Q: The target is a flagellar protein from Halomonas, with this sequence: MSHHHQLQRHEPSSSAALLEAYEALLARSSRMLDAARAADWEALIGQETGYVVDVERLRRREAELPLDAAEASRKADLLERILAQDLEIRERLLERREALATLIGSSRQTLALSRAYGPQKAPEVITMDDRRAPKKAP

The starting design is a 76-residue minibinder: MRRRRSSLDGLLLALQIRIFDLAIQIVRARPDSPGVIDRFRRIAEETRSVLPRFGGNGAFRRAAREFERVFERAVR

Co-folded model of the target and the binder:
Amino acid sequence: MSHHHQLQRHEPSSSAALLEAYEALLARSSRMLDAARAADWEALIGQETGYVVDVERLRRREAELPLDAAEASRKADLLERILAQDLEIRERLLERREALATLIGSSRQTLALSRAYGPQKAPEVITMDDRRAPKKAP
Amino acid sequence: MRRRRSSLDGLLLALQIRIFDLAIQIVRARPDSPGVIDRFRRIAEETRSVLPRFGGNGAFRRAAREFERVFERAVR
Repeated sequence: MSHHHQLQRHEPSSSAALLEAYEALLARSSRMLDAARAADWEALIGQETGYVVDVERLRRREAELPLDAAEASRKADLLERILAQDLEIRERLLERREALATLIGSSRQTLALSRAYGPQKAPEVITMDDRRAPKKAP
Repeated sequence: MRRRRSSLDGLLLALQIRIFDLAIQIVRARPDSPGVIDRFRRIAEETRSVLPRFGGNGAFRRAAREFERVFERAVR
């Protein structure tokens, strides 16, 4: 146990805890990336909830205890790694979403028509759905 | 089928807002890093070109505008 250093609850003890929490956040982000690579979207959602809670807690604590330059640089390193992982997660989500859209669009595209029946002439069917969309019914 | 797409859209929306928040925090921590600025430029371009359907979502628009504001100040 260090001297009376911890009794003051000043920045050194709290900043170390903040950085440890950012490291744990990176570990959670890594599990989210693993879930995305495995196309386990339910596991990703479960991790996402914990991520949001952890970030909110970190923001509140950091507002009370600013990091020094070295600590801020280390936090930035961790956040850059999380960002890189989130960009790959987004890429995989976009690929999954595009694959689903292509499947649905390909089914409709096999009925594809000449310019006479193309998007310029047929979009009104979609407009009819928008017309009935509950734009007023929240 | 529709439920699966709706879940993916929700994940994409939440993830994109988080990407904006992370980018803002990184720029504030490293305003002078040229690699950070280039990455943020790509994030802005990709978001506008790839995820345009979220443009009507209020939380997305607010996060995107804050990201762009921070990015413009950092580009100098």

How does it sit on the target?

A: All structures and binding effects here are computed, not measured. The binder's first helix lays L8, L11, L12, L15, I19, L22 and I26 along a largely hydrophobic helical surface. Binder R18 and R30 reach acidic patches, while the second helix adds contacts around target L83, R90 and R97. This design is the first parent sequence.

Q: The first candidate has L8K, R18K and I19V. What do the old residues touch, and what happens?

A: L8 rests on target W41, R96 and R97; R18 bridges to target E48 and D86 and touches Y51; I19 meets target L83, D86, L87 and R90. Predicted affinity decreases. K18 keeps the bridges, but K8 puts positive charge beside target R96, and V19 reaches only L83 and L87. Repulsion and thinner packing may both contribute.

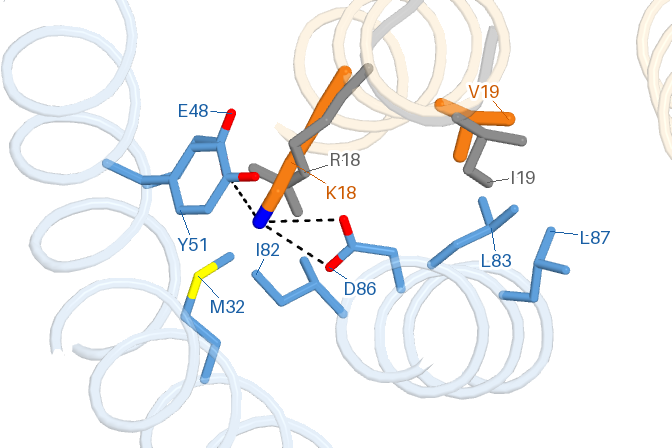
R18K and I19V near target E48, Y51, L83, D86 and L87, with old side chains gray, new ones orange and target residues blue. Only one of the repeated predictions is pictured each time, with dashes for its possible hydrogen bonds; the discussion ignores those that don't recur across predictions.

Q: What about L12N with A14L? L12 lies against target L93 and L94, and A14 grazes target E48.

A: Computed binding goes down. N12 loses target L94, while L14 leans on target E48 and V52, and binder R18 loses its bridge to E48. Asparagine probably suits the leucine patch poorly, though either substitution could be responsible.

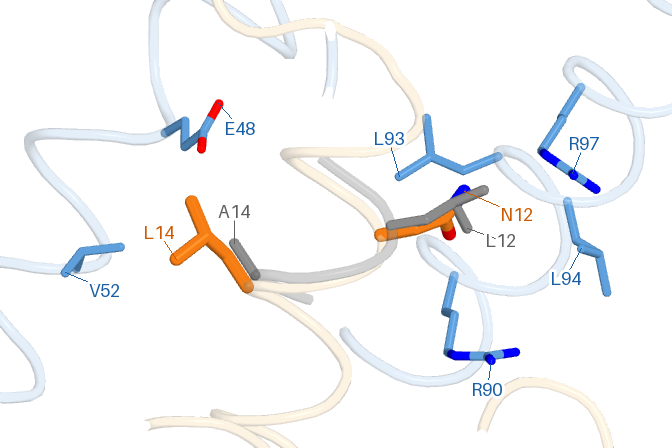
L12N and A14L with target E48, V52, L93 and L94.

Q: And L8W with I26K? L8 sits by target W41, R96 and R97, and I26 covers target L79, E80 and L83.

A: That brings a large predicted loss. W8 adds target L93 and L100, but K26 trades L83 for A76, and binder R30 loses its hydrogen bond to the backbone of target S73. A charge in the hydrophobic row may be costly, as may tryptophan's bulk.

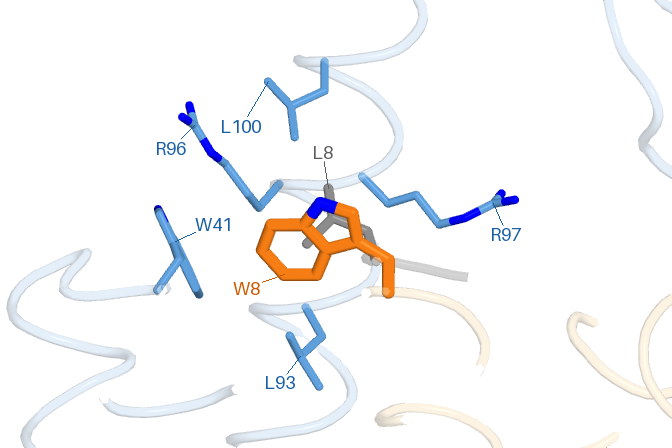
L8W among target W41, L93, R96, R97 and L100.

Q: Next come I19L, R30Y and L51E. What do they replace?

A: I19 contacts target L83, D86, L87 and R90. R30 hydrogen-bonds to target S73, touches A76 and bridges to D77 and E80, while binder L51 has no lasting partner. The modelled interaction gets much weaker. Y30 keeps A76 and hydrogen-bonds to D77, L19 loses D86, and E51 pairs with target R97. Losing arginine's salt bridges is a plausible cause.

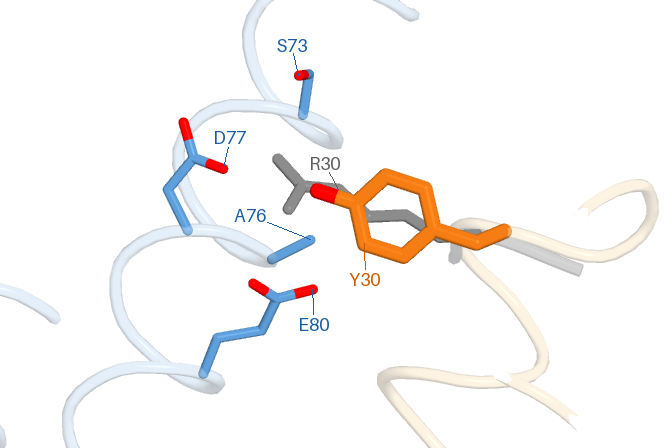
R30Y beside target S73, A76, D77 and E80.

Q: R18M and R30A remove the arginines facing target E48 and D86, and D77 and E80. What follows?

A: Predicted affinity decreases sharply. M18 settles against target Y51 and V55, and A30 makes no consistent contact. Neither can pair with a carboxylate, which suggests that at least one of these acidic patches needs a positive partner.

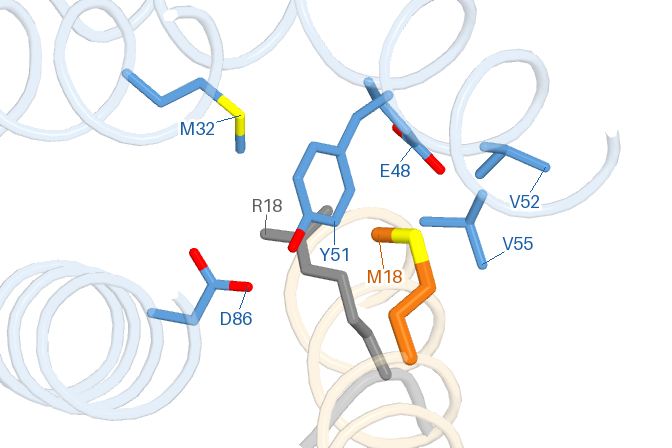
R18M with target E48, Y51, V55 and D86.

Q: How about R4G, L15T and G35A? R4 is near target R96, L15 touches target D86, I89 and R90, and G35 has no regular contact.

A: Computed binding goes up, and this becomes the parent sequence. T15 keeps the same neighbours, G4 brushes target L100, and A35 stays unengaged. Binder R5 no longer sits close to target R97, and binder L11 and R18 gain packing. Less repulsion may help, as may a small polar residue between target D86 and R90, but the effects cannot be separated.

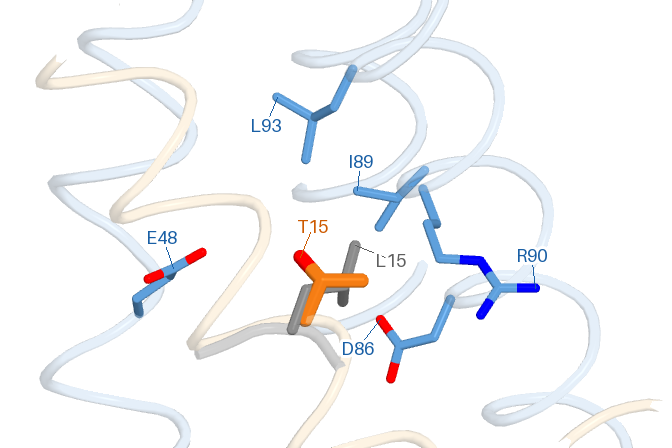
L15T against target D86, I89 and R90.

Q: What do Q16E, L51Y and N57D do? Q16 hydrogen-bonds to target R90, L51 skims target R90, L94 and R97, and N57 has no stable partner.

A: Predicted affinity is essentially unchanged, so the parent sequence stays. E16 forms a salt bridge with R90, Y51 and D57 hold no contact, and binder V50 leaves target L94. The new bridge may add little because binder E46 already pairs with R90.

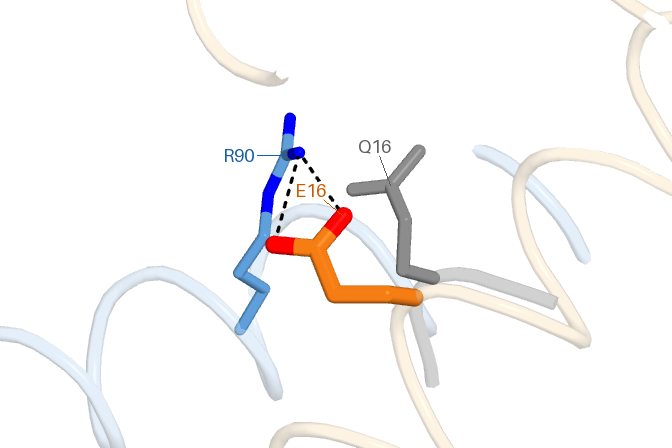
Q16E facing target R90.

Q: And R30Y with E46V? R30 engages target S73, A76, D77 and E80, and E46 has that bridge to target R90.

A: The pair is predicted to destabilize the complex. Y30 retains S73 and A76, and V46 still touches R90, but both positions lose their salt bridges. Contact without complementary charge seems a poor replacement.

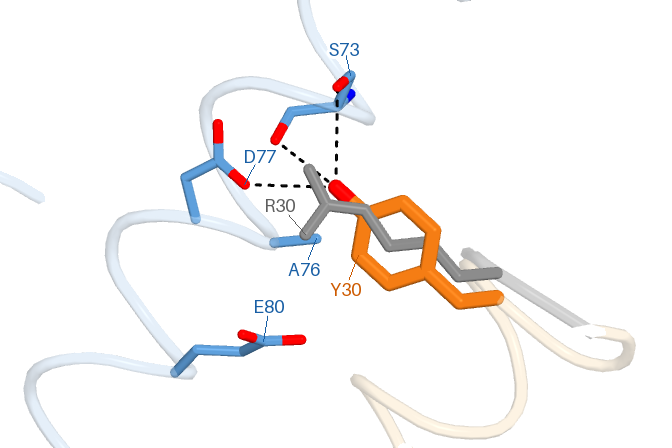
R30Y near target S73, A76, D77 and E80.

Q: Another candidate has L22A, G56D and V75A. Only L22 has steady partners, target L79, I82 and L83. How does it fare?

A: There is a predicted loss. A22 reaches only L83, while D56 and A75 remain outside the interface. Alanine is probably too short for this hydrophobic patch, although the other substitutions could affect the binder's fold.

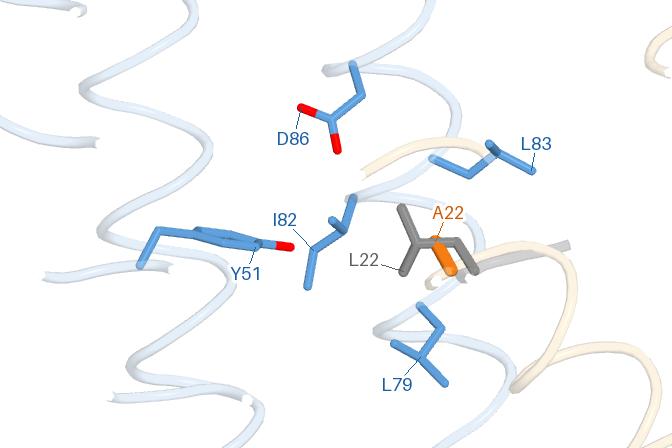
L22A with target L79, I82 and L83.

Q: What of V50L and F54Y? V50 rests on target L94, and F54 has no persistent contact.

A: The modelled interaction gets stronger, and both substitutions join the parent sequence. L50 only grazes L94, but Y54 hydrogen-bonds to target R97, against which binder R53 now packs. Tyrosine's added hydroxyl is a likely contributor, though it does not arrive alone.

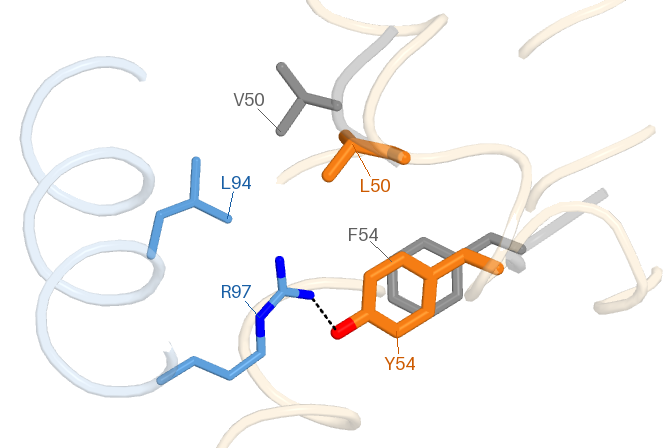
V50L and F54Y beside target L94 and R97.

Q: How do L11V, R18F and I19K compare with that?

A: L11 nestles among target W41, L44, I45 and L93, R18 bridges to target E48 and D86, and I19 covers target L83, D86, L87 and R90. Computed binding goes down steeply, and the binder cannot be placed reliably, so its new contacts are unknown. Shrinking a leucine, removing salt bridges and charging a hydrophobic position together presumably disrupt the interface's centre.

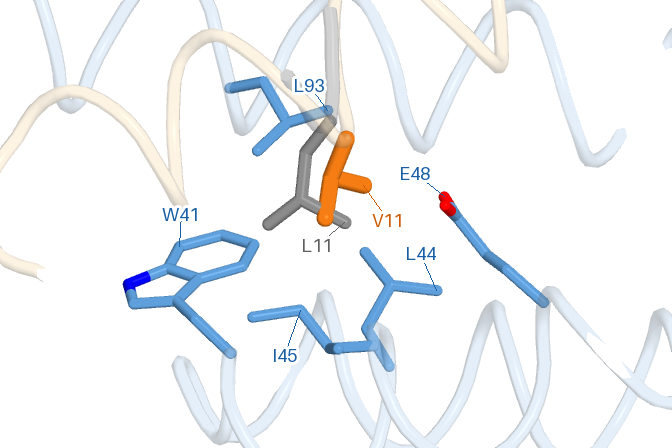
L11V near target W41, L44, I45 and L93, with the variant laid onto the parent's pose.

Q: Consider A14P, E46V and Y54F. A14 lightly meets target E48, E46 pairs with target R90, and Y54 hydrogen-bonds to target R97.

A: Predicted affinity decreases. P14 packs against E48, V46 touches R90 without a bridge, and F54 lets go of R97. The lost polar bonds may matter, and proline may also distort the first helix.

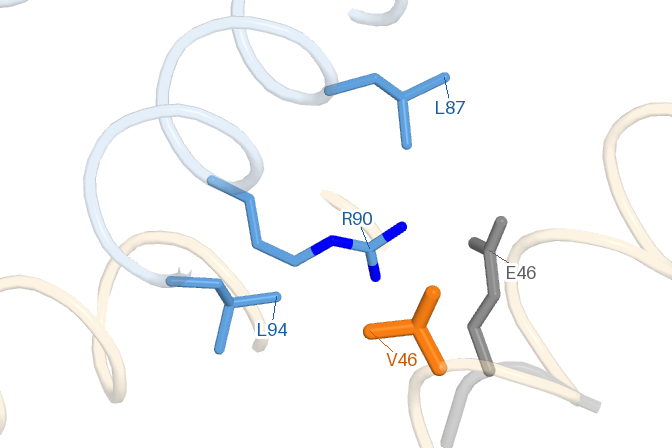
E46V with target L87, R90 and L94.

Q: What happens with L8F and A14L? L8 contacts target W41, R96 and R97, and A14 just reaches target E48.

A: The modelled interaction gets weaker. F8 adds target L93 and L14 presses on E48, while binder L11 exchanges target W41 for E48. The contacts give no clear cause, though extra bulk may disturb neighbouring packing.

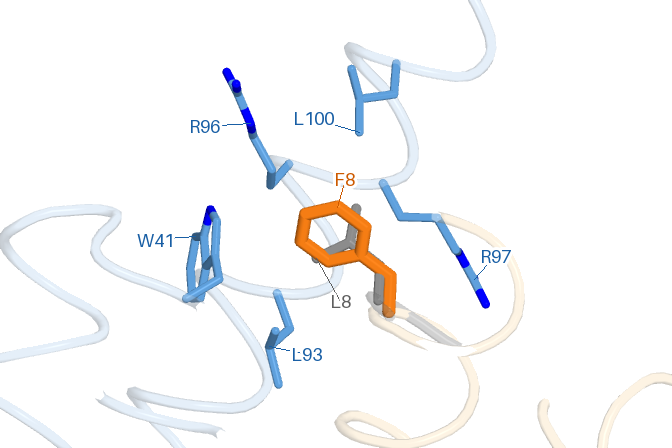
L8F among target W41, L93, R96 and R97.

Q: And R18K with V36R? R18 bridges to target E48 and D86 beside Y51, and V36 hardly reaches target E80.

A: The result is a large predicted loss, even though K18 keeps its bridges and R36 gains one to E80. Elsewhere, binder L11, T15 and Y54 lose target W41, I89 and R97, respectively. Either substitution might shift the binder's seating, but the contacts do not readily explain so large an effect.

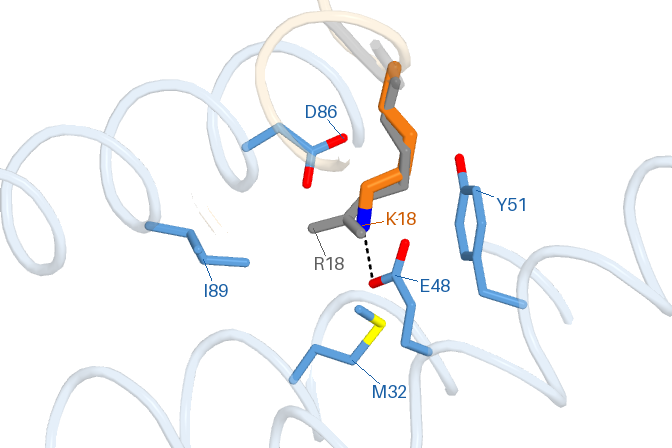
R18K with target E48, Y51 and D86.

Q: What about L11F and R53Y? L11 meets target W41, L44, I45 and L93, and R53 lies against the similarly charged target R97.

A: Computed binding goes down. F11 keeps the same partners, Y53 loses R97, and binder I43 leaves target L83. The ring at position 11 may fit less well, or R53's packing may be worth more than its repulsion costs.

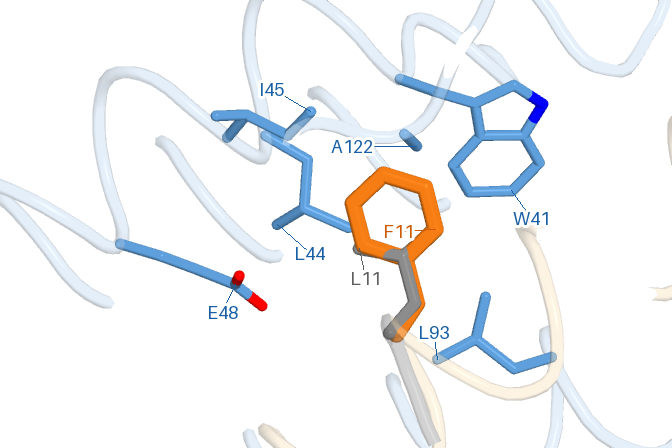
L11F near target W41, L44, I45 and L93, with the old binder laid onto the new pose.

Q: Take R18E, R30E and L50I. The arginines pair with target E48, D86, D77 and E80, and L50 brushes target L94.

A: These are predicted to destabilize the complex greatly, and the binder sits differently. E18 now pairs with target R90, E30 with target R96, and I50 touches target T49. The acidic patches probably repel the glutamates, disfavouring the earlier arrangement.

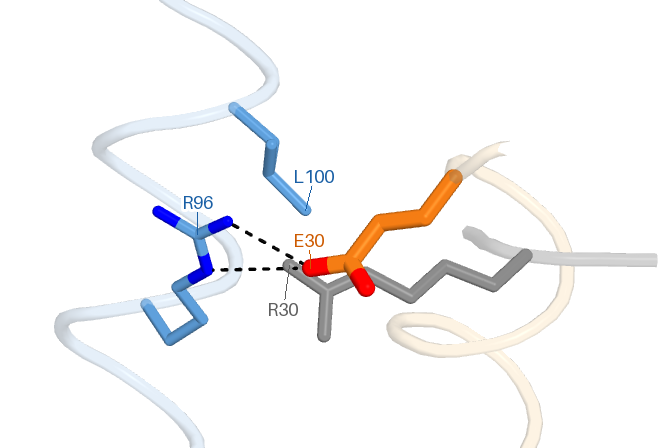
R30E with target R96 and L100, with the old binder overlaid on the new pose.

Q: How do Q25E and L50P fare? Q25 leans on target L79, and L50 has that faint contact with target L94.

A: They give a predicted loss. E25 bridges to target K75 in place of touching L79, and P50 has no lasting contact. Proline may strain the second helix enough to outweigh the new bridge.

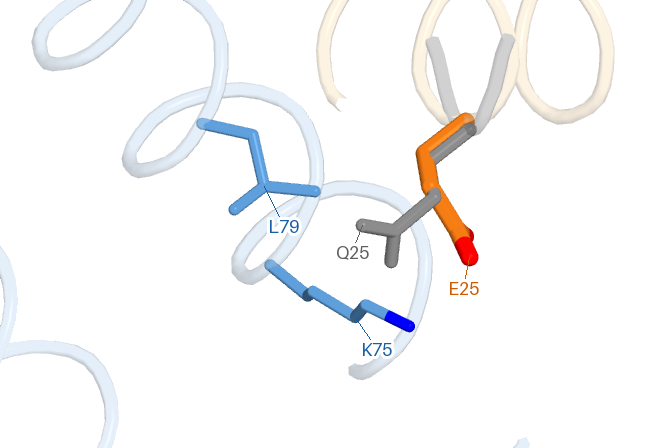
Q25E beside target K75 and L79.

Q: And T15I, L22P and Y54F? T15 touches target D86, I89 and R90, L22 covers target L79, I82 and L83, and Y54 bonds to target R97.

A: The modelled interaction gets far weaker. I15 trades D86 for target L93, P22 loses I82, and F54 loses R97. Proline within the main binding helix is a likely culprit, though the others may share the cost.

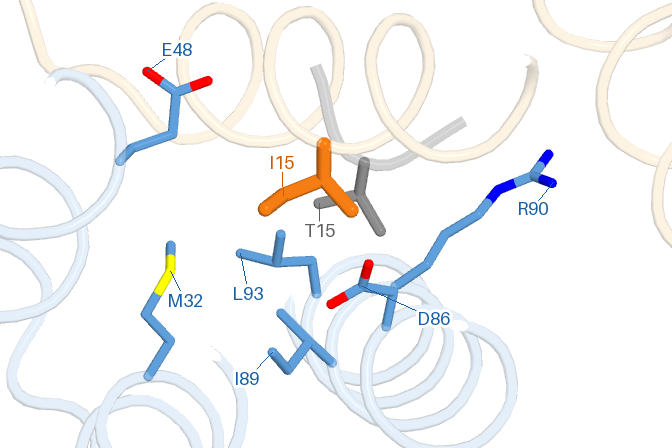
T15I among target D86, I89, R90 and L93.

Q: Which design comes out best overall?

A: The one carrying R4G, L15T, G35A, V50L and F54Y has a predicted gain over the start and a confidently modelled interface. Its sequence is: MRRGRSSLDGLLLATQIRIFDLAIQIVRARPDSPAVIDRFRRIAEETRSLLPRYGGNGAFRRAAREFERVFERAVR

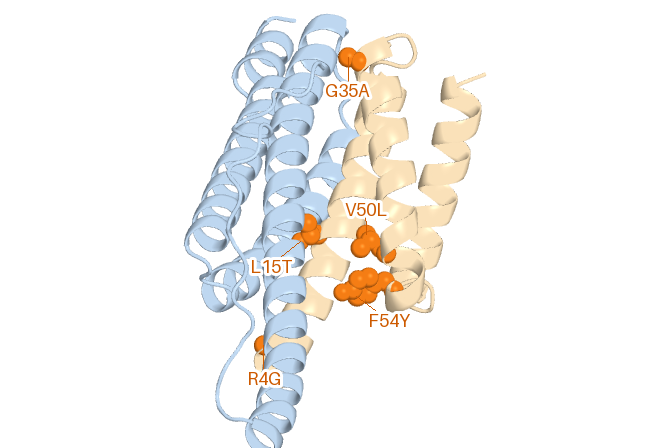
The whole final complex, with the target pale blue, the binder pale orange and side chains that differ from the start as orange spheres.

Q: What does this target want from a binder?

A: The predictions favour an unbroken helix with medium-sized aliphatic side chains: binder L8, L11 and L12 around target W41 and L93, and binder I19, L22 and I26 around target L79 and L83. They favour arginine at binder position 18, facing target E48 and D86, and at 30, facing D77 and E80. On the basic side, they favour binder E46 opposite target R90 and a hydrogen-bonding Y54 opposite target R97, along with threonine at 15 and no positive charge at 4.

Candidates fare worse in the predictions when they put proline in a helix, replace R18 or R30, or give the hydrophobic row polar, undersized or aromatic side chains at those aliphatic positions. An extra salt bridge does not guarantee a predicted gain. Since every candidate combines substitutions, each preference at a single position remains an inference.